The starting design was an antibody Fv modelled against a bacterial TfoX N-terminal domain-containing protein. It sat with CDR-H3 on a hydrophobic patch and its acidic side chains beside a basic loop of the target. All structures and binding outcomes described here were computed, and none was measured.

Target sequence: MAYSEDIATHIRQALAHLPDVEEKKMFGGLAFMVNNKMCMTANANRMMCRIDPALHEEALQREGCTTVVMKGREYRGYVYIHADSLKTPADFDYWVSLAVDFNEKIKDA

Starting design: VH: QVKLVQSGAEVKKPGASVKVSCKASGYTYGDYIIAWVRQAPGQGLEWIGEINLNSLKTNYAQKFQGRATMTADTSTSTVYMELSSLRSEDTAVYYCARSQGMMDYFPVWGQGTTVTVSS VL: DIQMTQSPSSLSASVGDRVTITCQASQDIDNELNWYQQKPGKAPKLLIYYTDNLKSGVPSRFSGSGSGTDYTFTISSLQPEDIATYYCQQAYSLPFTFGGGTKVEIK

Modelled complex:
Amino acid sequence: MAYSEDIATHIRQALAHLPDVEEKKMFGGLAFMVNNKMCMTANANRMMCRIDPALHEEALQREGCTTVVMKGREYRGYVYIHADSLKTPADFDYWVSLAVDFNEKIKDA
Amino acid sequence: QVKLVQSGAEVKKPGASVKVSCKASGYTYGDYIIAWVRQAPGQGLEWIGEINLNSLKTNYAQKFQGRATMTADTSTSTVYMELSSLRSEDTAVYYCARSQGMMDYFPVWGQGTTVTVSS
Amino acid sequence: DIQMTQSPSSLSASVGDRVTITCQASQDIDNELNWYQQKPGKAPKLLIYYTDNLKSGVPSRFSGSGSGTDYTFTISSLQPEDIATYYCQQAYSLPFTFGGGTKVEIK
């Protein structure tokens, strides 16, 4: 299992202010669990984000964003963001904010 | 809290069909996958299949392909599992269970529905 | 389909004993292995997910470990309320499959 250390480092820094972050090898990469729920995952050349499912179609309109497909299933609310679309801090921060906001909404679910 | 409540026990003859319901209550977000797992008397657990309540896509274990049909009424948050061409070996307790996102463990189970197939 | 071979099929132990149950998968399942407890007449109850993660509210005497094809479930000090059948379940690929179960009894 391989993942980008650069992506992992950016995620770790972005989540450093949160109290309940655990790193686990899951989902083909390094998953960052917040409140015991997947929040973001660093993969080899992309990042996975769990976002509000209501935003899924809007999110797909952004460059480099695709639906996560695993085990022959599409996962609404889970997206991959290709590393080529994470070139600026603003690009990265957009996805971090969506993932953290959704994690906060579901933390007690 | 998510809670799953199933329909009551059924007694059927060989060759008939049974349709079991599973009503979900409580808040949930994203893909809401309900799986069906059965347990014959004195036996272990057997995954039958699943339905995604958002997309209505289904997956079935090959053993049940063509006999099991899962549907949902999203307005009532109710999933149905129909098993056709019943045989005595289909006698079991049928559970619905909620999958937890992509991690695919089952933290929430219905109470079970006993289906007895006898002549 | 991935076959899950669970051992032993039953065991008896005294209160306070360490109990170990194993599951072997027919292929590498990348730690996607869950453990359930089932008491007679009840639905299964999730104890451990993704090899070693304790579900909230589960006593710390329960633990899991393993990798690849070989997984272990441990009760560090058996209690009377732990009388149940325990099942492993792989979540690596559809169809998800369960081990045959281990019935745990008190001597």

Residues are numbered sequentially along each chain rather than by an antibody convention, and binder residues are marked VH or VL. VH M102 lay against target F27, M48, V68, M70, Y75 and Y78, and VH M103 against target M26 and F27. Salt bridges joined VH D104 to target K71 and R73, VH E50 to target R73, and VL E32 to target K71. The starting design served as the first working design.

Design 1 introduced VH M103S and D104Y in CDR-H3 and was predicted to be a far weaker binder than the working design. No reliable pose emerged, so new contacts could not be assigned. Serine offers little nonpolar surface to target M26 and F27, and tyrosine cannot form salt bridges with target K71 and R73. Either loss may have been responsible, and both substitutions were discarded.

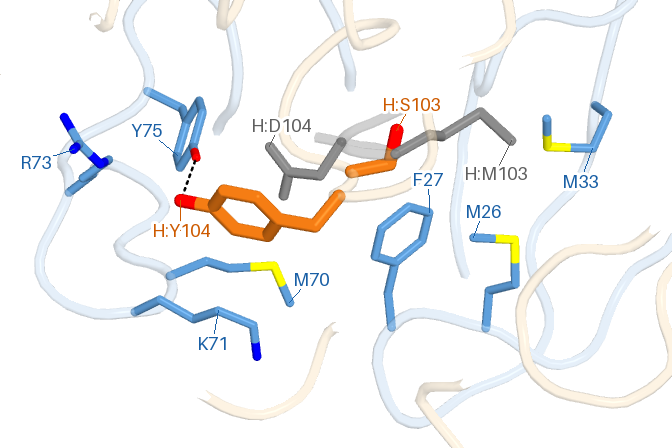
VH D104Y and M103S near target M26, F27, K71 and R73, with old side chains in gray, new ones in orange and target residues in blue. Only one of the repeated predictions is pictured each time, with dashes for its possible hydrogen bonds; some don't hold up in repeat predictions, and the text doesn't count them.

In design 2, VL N31D seemed to do nothing for predicted binding. Neither asparagine nor aspartate at this CDR-L1 position made a stable target contact, so the added charge apparently had no partner. It was not kept.

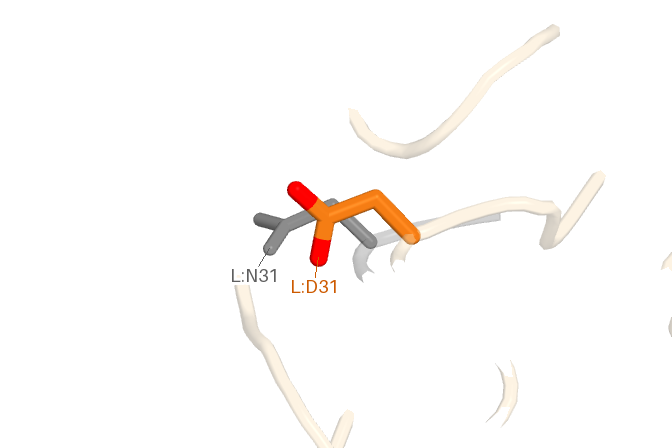
VL N31D, with no target residue near enough to be drawn.

With VH G30V, VH N59R and VL Y92K, design 3 likely ranked alongside the working design as a binder. VH V30 lost the glycine's slight contact with target P53, VH R59 gained a hydrogen bond to the target G72 backbone, and VL K92 grazed target K71 as the tyrosine had. These peripheral changes were not retained.

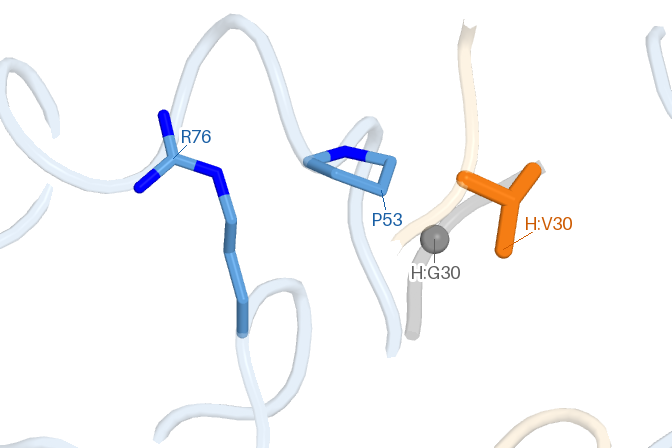
VH G30V with target P53 and R76.

For design 4, carrying VH M102L, VL A91I and VL F96L, predicted affinity stayed at the level of the working design. Leucine preserved the methionine's hydrophobic contacts except that with target V68, suggesting that the patch accepts another aliphatic side chain of similar size. VL I91 kept the hydrogen bond to target K71, which is made through the binder's backbone, while VL L96 only brushed target R73, where phenylalanine had packed. The working design was unchanged.

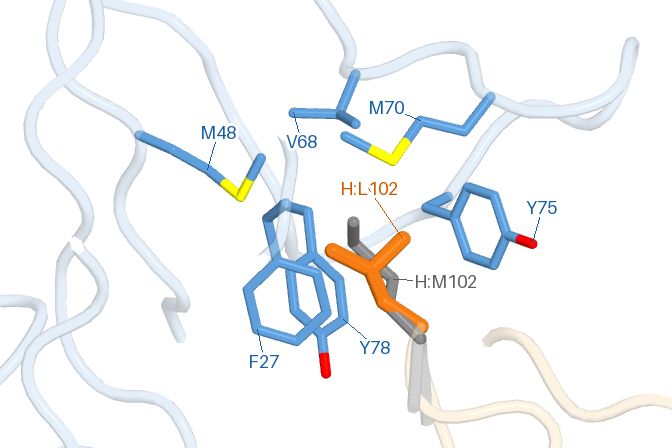
VH M102L among target F27, M48, V68, M70, Y75 and Y78.

In design 5, with VH Y29N, I33F and P107D, the modelled interaction benefited. VH N29 gave up the tyrosine's packing on target F102 and I106, VH F33 lay against target R73 as isoleucine had, and position 107 remained out of contact. VL Y49 gained a hydrogen bond to the target N36 backbone, while VL F96 lost its packing on target R73. An aromatic ring can pair favorably with arginine, but the contacts did not clearly explain the gain. All three substitutions passed into the working design.

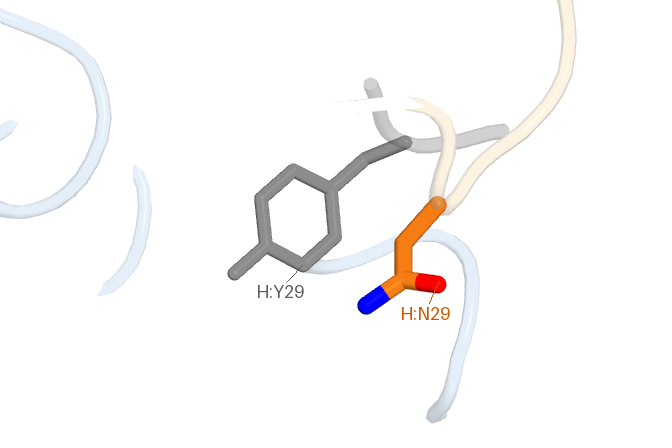
VH Y29N, with the old binder superposed on the new pose and no target residue within drawing range.

Predicted binding by design 6, bearing VH F33A and S99F, trailed that of the working design. Alanine lost the contact with target R73, which the new VH F99 took up, and VL N53 no longer packed on target K24. A ring supplied from CDR-H3 may not compensate for lost bulk at VH 33, although the substitutions were not separated. Both were dropped.

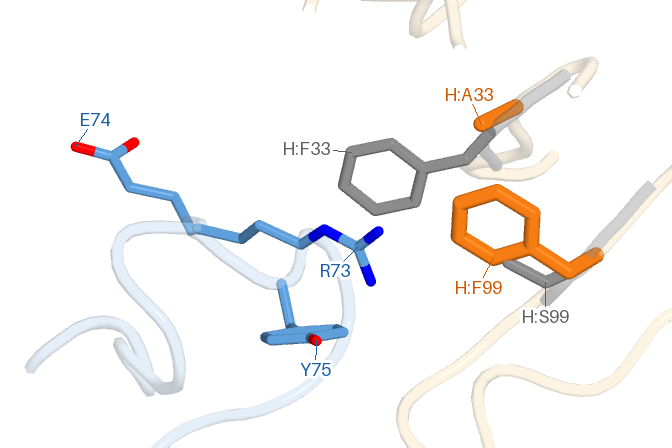
VH F33A and S99F with target R73, E74 and Y75.

Design 7 combined VH E50Y, VH D104F and VL A91D, and was computed to be a much weaker binder. It could not be placed on the target with confidence. The aromatic replacements removed carboxylates that had paired with target K71 and R73, a plausible cause that an aspartate at VL 91 did not remedy. The set was rejected.

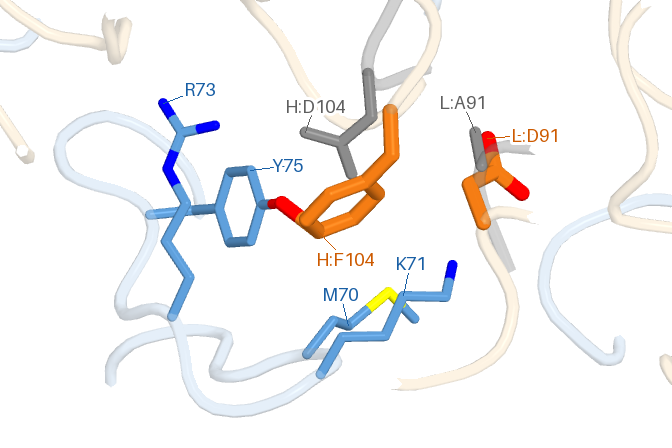
VH D104F and VL A91D near target M70, K71, R73 and Y75.

In design 8, VH F33R appeared to make no difference to predicted binding. The arginine still packed on target R73 and added a hydrogen bond to the target E74 backbone, perhaps offsetting the closeness of like charges. VL Y50 gained a hydrogen bond to the target F27 backbone, while those from VH M102 to target Y78 and VL Y49 to target N36 disappeared. A ring thus seemed dispensable here, and phenylalanine stayed in the working design.

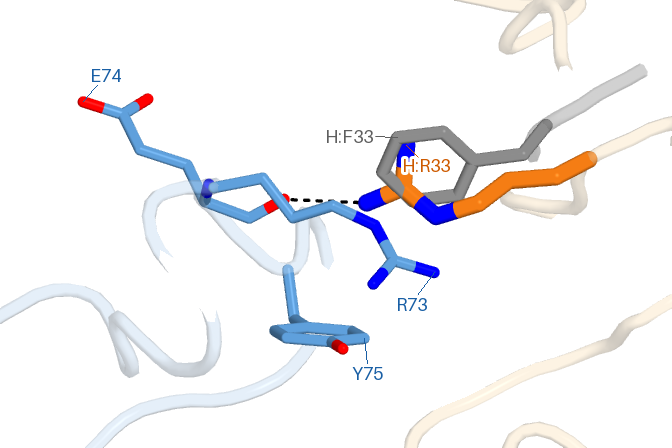
VH F33R beside target R73, E74 and Y75.

With VH G30A, VH D31P and VL Y50D, design 9 likely ranked below the working design as a binder. VH A30 made no stable contact, and VH P31 packed on target P53 in place of the aspartate's packing and hydrogen bond at target R76. VL D50 scarcely reached target M26, against which the tyrosine had rested. A short, charged side chain is a poor partner for methionine, though proline may also have constrained CDR-H1. None was carried forward.

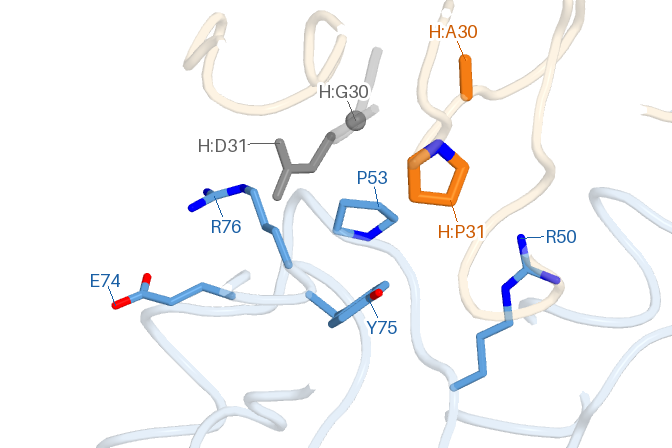
VH D31P and G30A near target P53, Y75 and R76.

For design 10, carrying VH Q100E alone, predicted affinity improved over the working design. Glutamine had made only marginal contact with target R50, whereas glutamate formed salt bridges with target K37 and R50. Because these side chains are nearly identical in shape, the gain most likely came from charge complementarity. This became the working design.

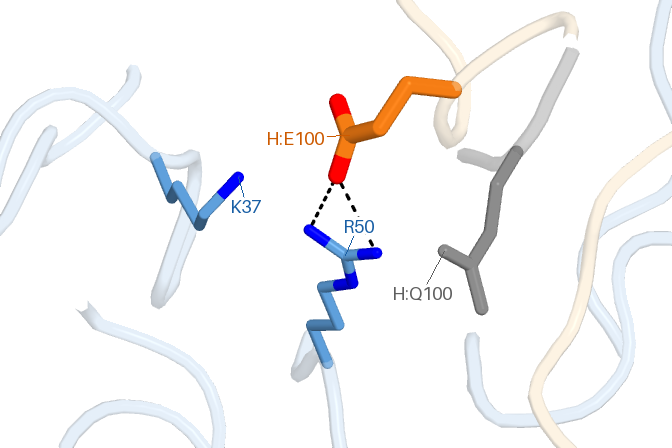
VH Q100E with target K37 and R50.

In design 11, with VH D104S, VL Y49S and VL Y50P, the modelled interaction suffered severely. VH S104 hydrogen-bonded to target K71 and R73 but lacked the aspartate's salt bridges and its hydrogen bond to target Y75. VL S49 lost faint contacts with target M33 and N36, while VL P50 still packed on target M26. A new salt bridge between VL D52 and target K24 did not rescue the design. As in designs 1 and 7, losing the charge at VH 104 was a likely contributor, and the set was discarded.

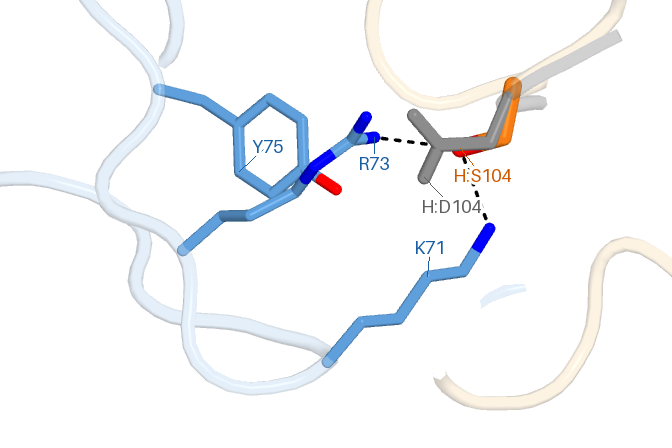
VH D104S with target K71, R73 and Y75.

Predicted binding by design 12, bearing VL Y50F, N53D and L94W, fell short of that of the working design. VL F50 stayed against target M26, and VL D53 turned a hydrogen bond with target K24 into a salt bridge. VL W94 only skimmed target K71, G72 and R73, whereas leucine had packed on R73. Tryptophan may have fitted poorly, but the contacts left the cause uncertain. None was kept.

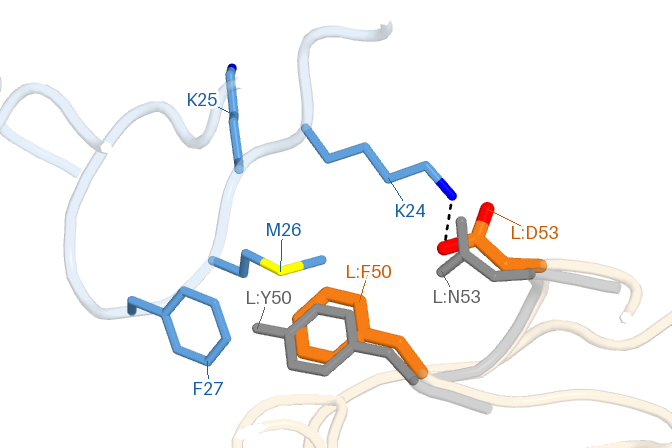
VL Y50F and N53D near target K24, K25, M26 and F27.

Design 13 introduced VL D52V and L94Q and was predicted to be neither stronger nor weaker than the working design. VL 52 had no stable contact before or after, and glutamine retained only a light contact with target R73. Close packing from VL 94 therefore seemed unnecessary, which argues against its loss alone explaining design 12. The working design was retained.

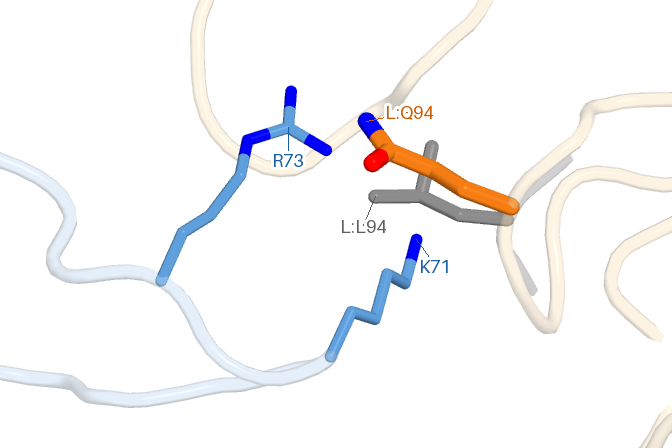
VL L94Q with target K71 and R73.

In design 14, VH D31A, S99T and G101T together seemed to leave predicted binding unchanged. VH A31 lost the aspartate's contacts with target Y75 and R76, and VH T99 came just within reach of target R73. VH T101 packed on target Y75 and Y78, which glycine had only grazed, and hydrogen-bonded to Y78, while VH M102 lost its own hydrogen bond to that residue. Gains and losses may have cancelled, and the substitutions were not adopted.

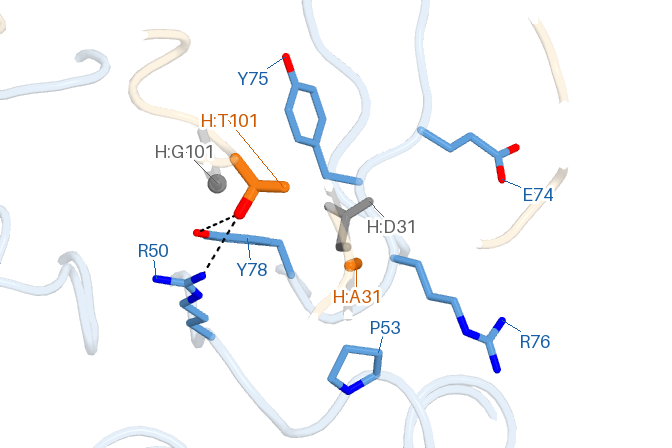
VH D31A and G101T near target P53, Y75, R76 and Y78.

With VH Y27N and VL N53S, design 15 likely ranked above the working design as a binder. The tyrosine had made no stable contact, whereas VH N27 hydrogen-bonded to target D108 and the K105 backbone and packed on A109. VL S53 kept the hydrogen bond to target K24 but not the packing. VH N29 now lay against target K105, and VH Y32 engaged target Y75 and R76 as VH D31 released R76. A smaller polar residue may have let CDR-H1 settle against the target's C-terminus, although neither substitution was tested alone. Both were kept.

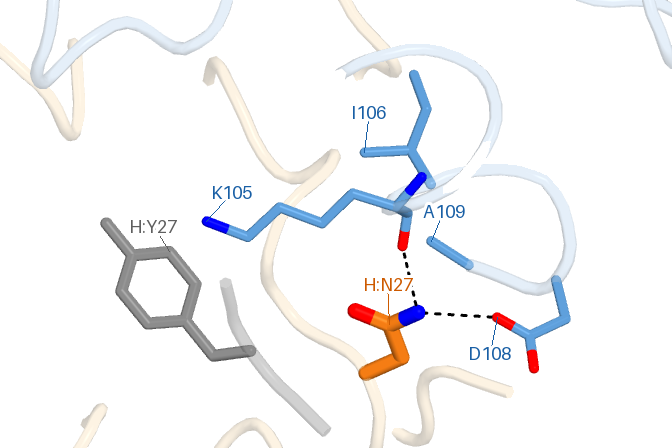
VH Y27N with target K105, I106, D108 and A109, the old binder superposed on the new pose.

Design 15 was the best overall, with a confidently modelled interface and far better predicted binding than the starting design. It carried VH Y27N, Y29N, I33F, Q100E and P107D, and VL N53S.

Final design: VH: QVKLVQSGAEVKKPGASVKVSCKASGNTNGDYFIAWVRQAPGQGLEWIGEINLNSLKTNYAQKFQGRATMTADTSTSTVYMELSSLRSEDTAVYYCARSEGMMDYFDVWGQGTTVTVSS VL: DIQMTQSPSSLSASVGDRVTITCQASQDIDNELNWYQQKPGKAPKLLIYYTDSLKSGVPSRFSGSGSGTDYTFTISSLQPEDIATYYCQQAYSLPFTFGGGTKVEIK

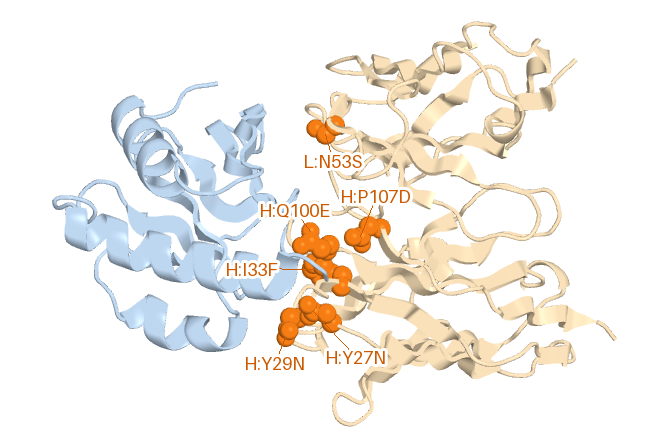
The final complex, with the target in pale blue, the binder in pale orange and side chains that differ from the start as orange spheres.

For this target, the predictions favor a hydrophobic CDR-H3 tip flanked by carboxylates. Methionine or leucine at VH 102 suited the patch around target F27, M48, M70, Y75 and Y78, with VH M103 and VL Y50 covering target M26. VH D104, VH E50 and VL E32 complemented target K71 and R73, while VH E100, the only gain traced to a single substitution, paired with target K37 and R50. The models also favor a large side chain at VH 33 against target R73 and, more tentatively, asparagines at VH 27 and 29 beside the target's C-terminus.

The predictions argue most strongly against removing the charge at VH 104, and more weakly against shrinking VH 33 or replacing VL Y50, though each of these accompanied other substitutions. Added negative charge was not favored everywhere: it brought no predicted gain at VL 31, where it lacked a partner, and new salt bridges to target K24 appeared only in designs predicted to be weaker.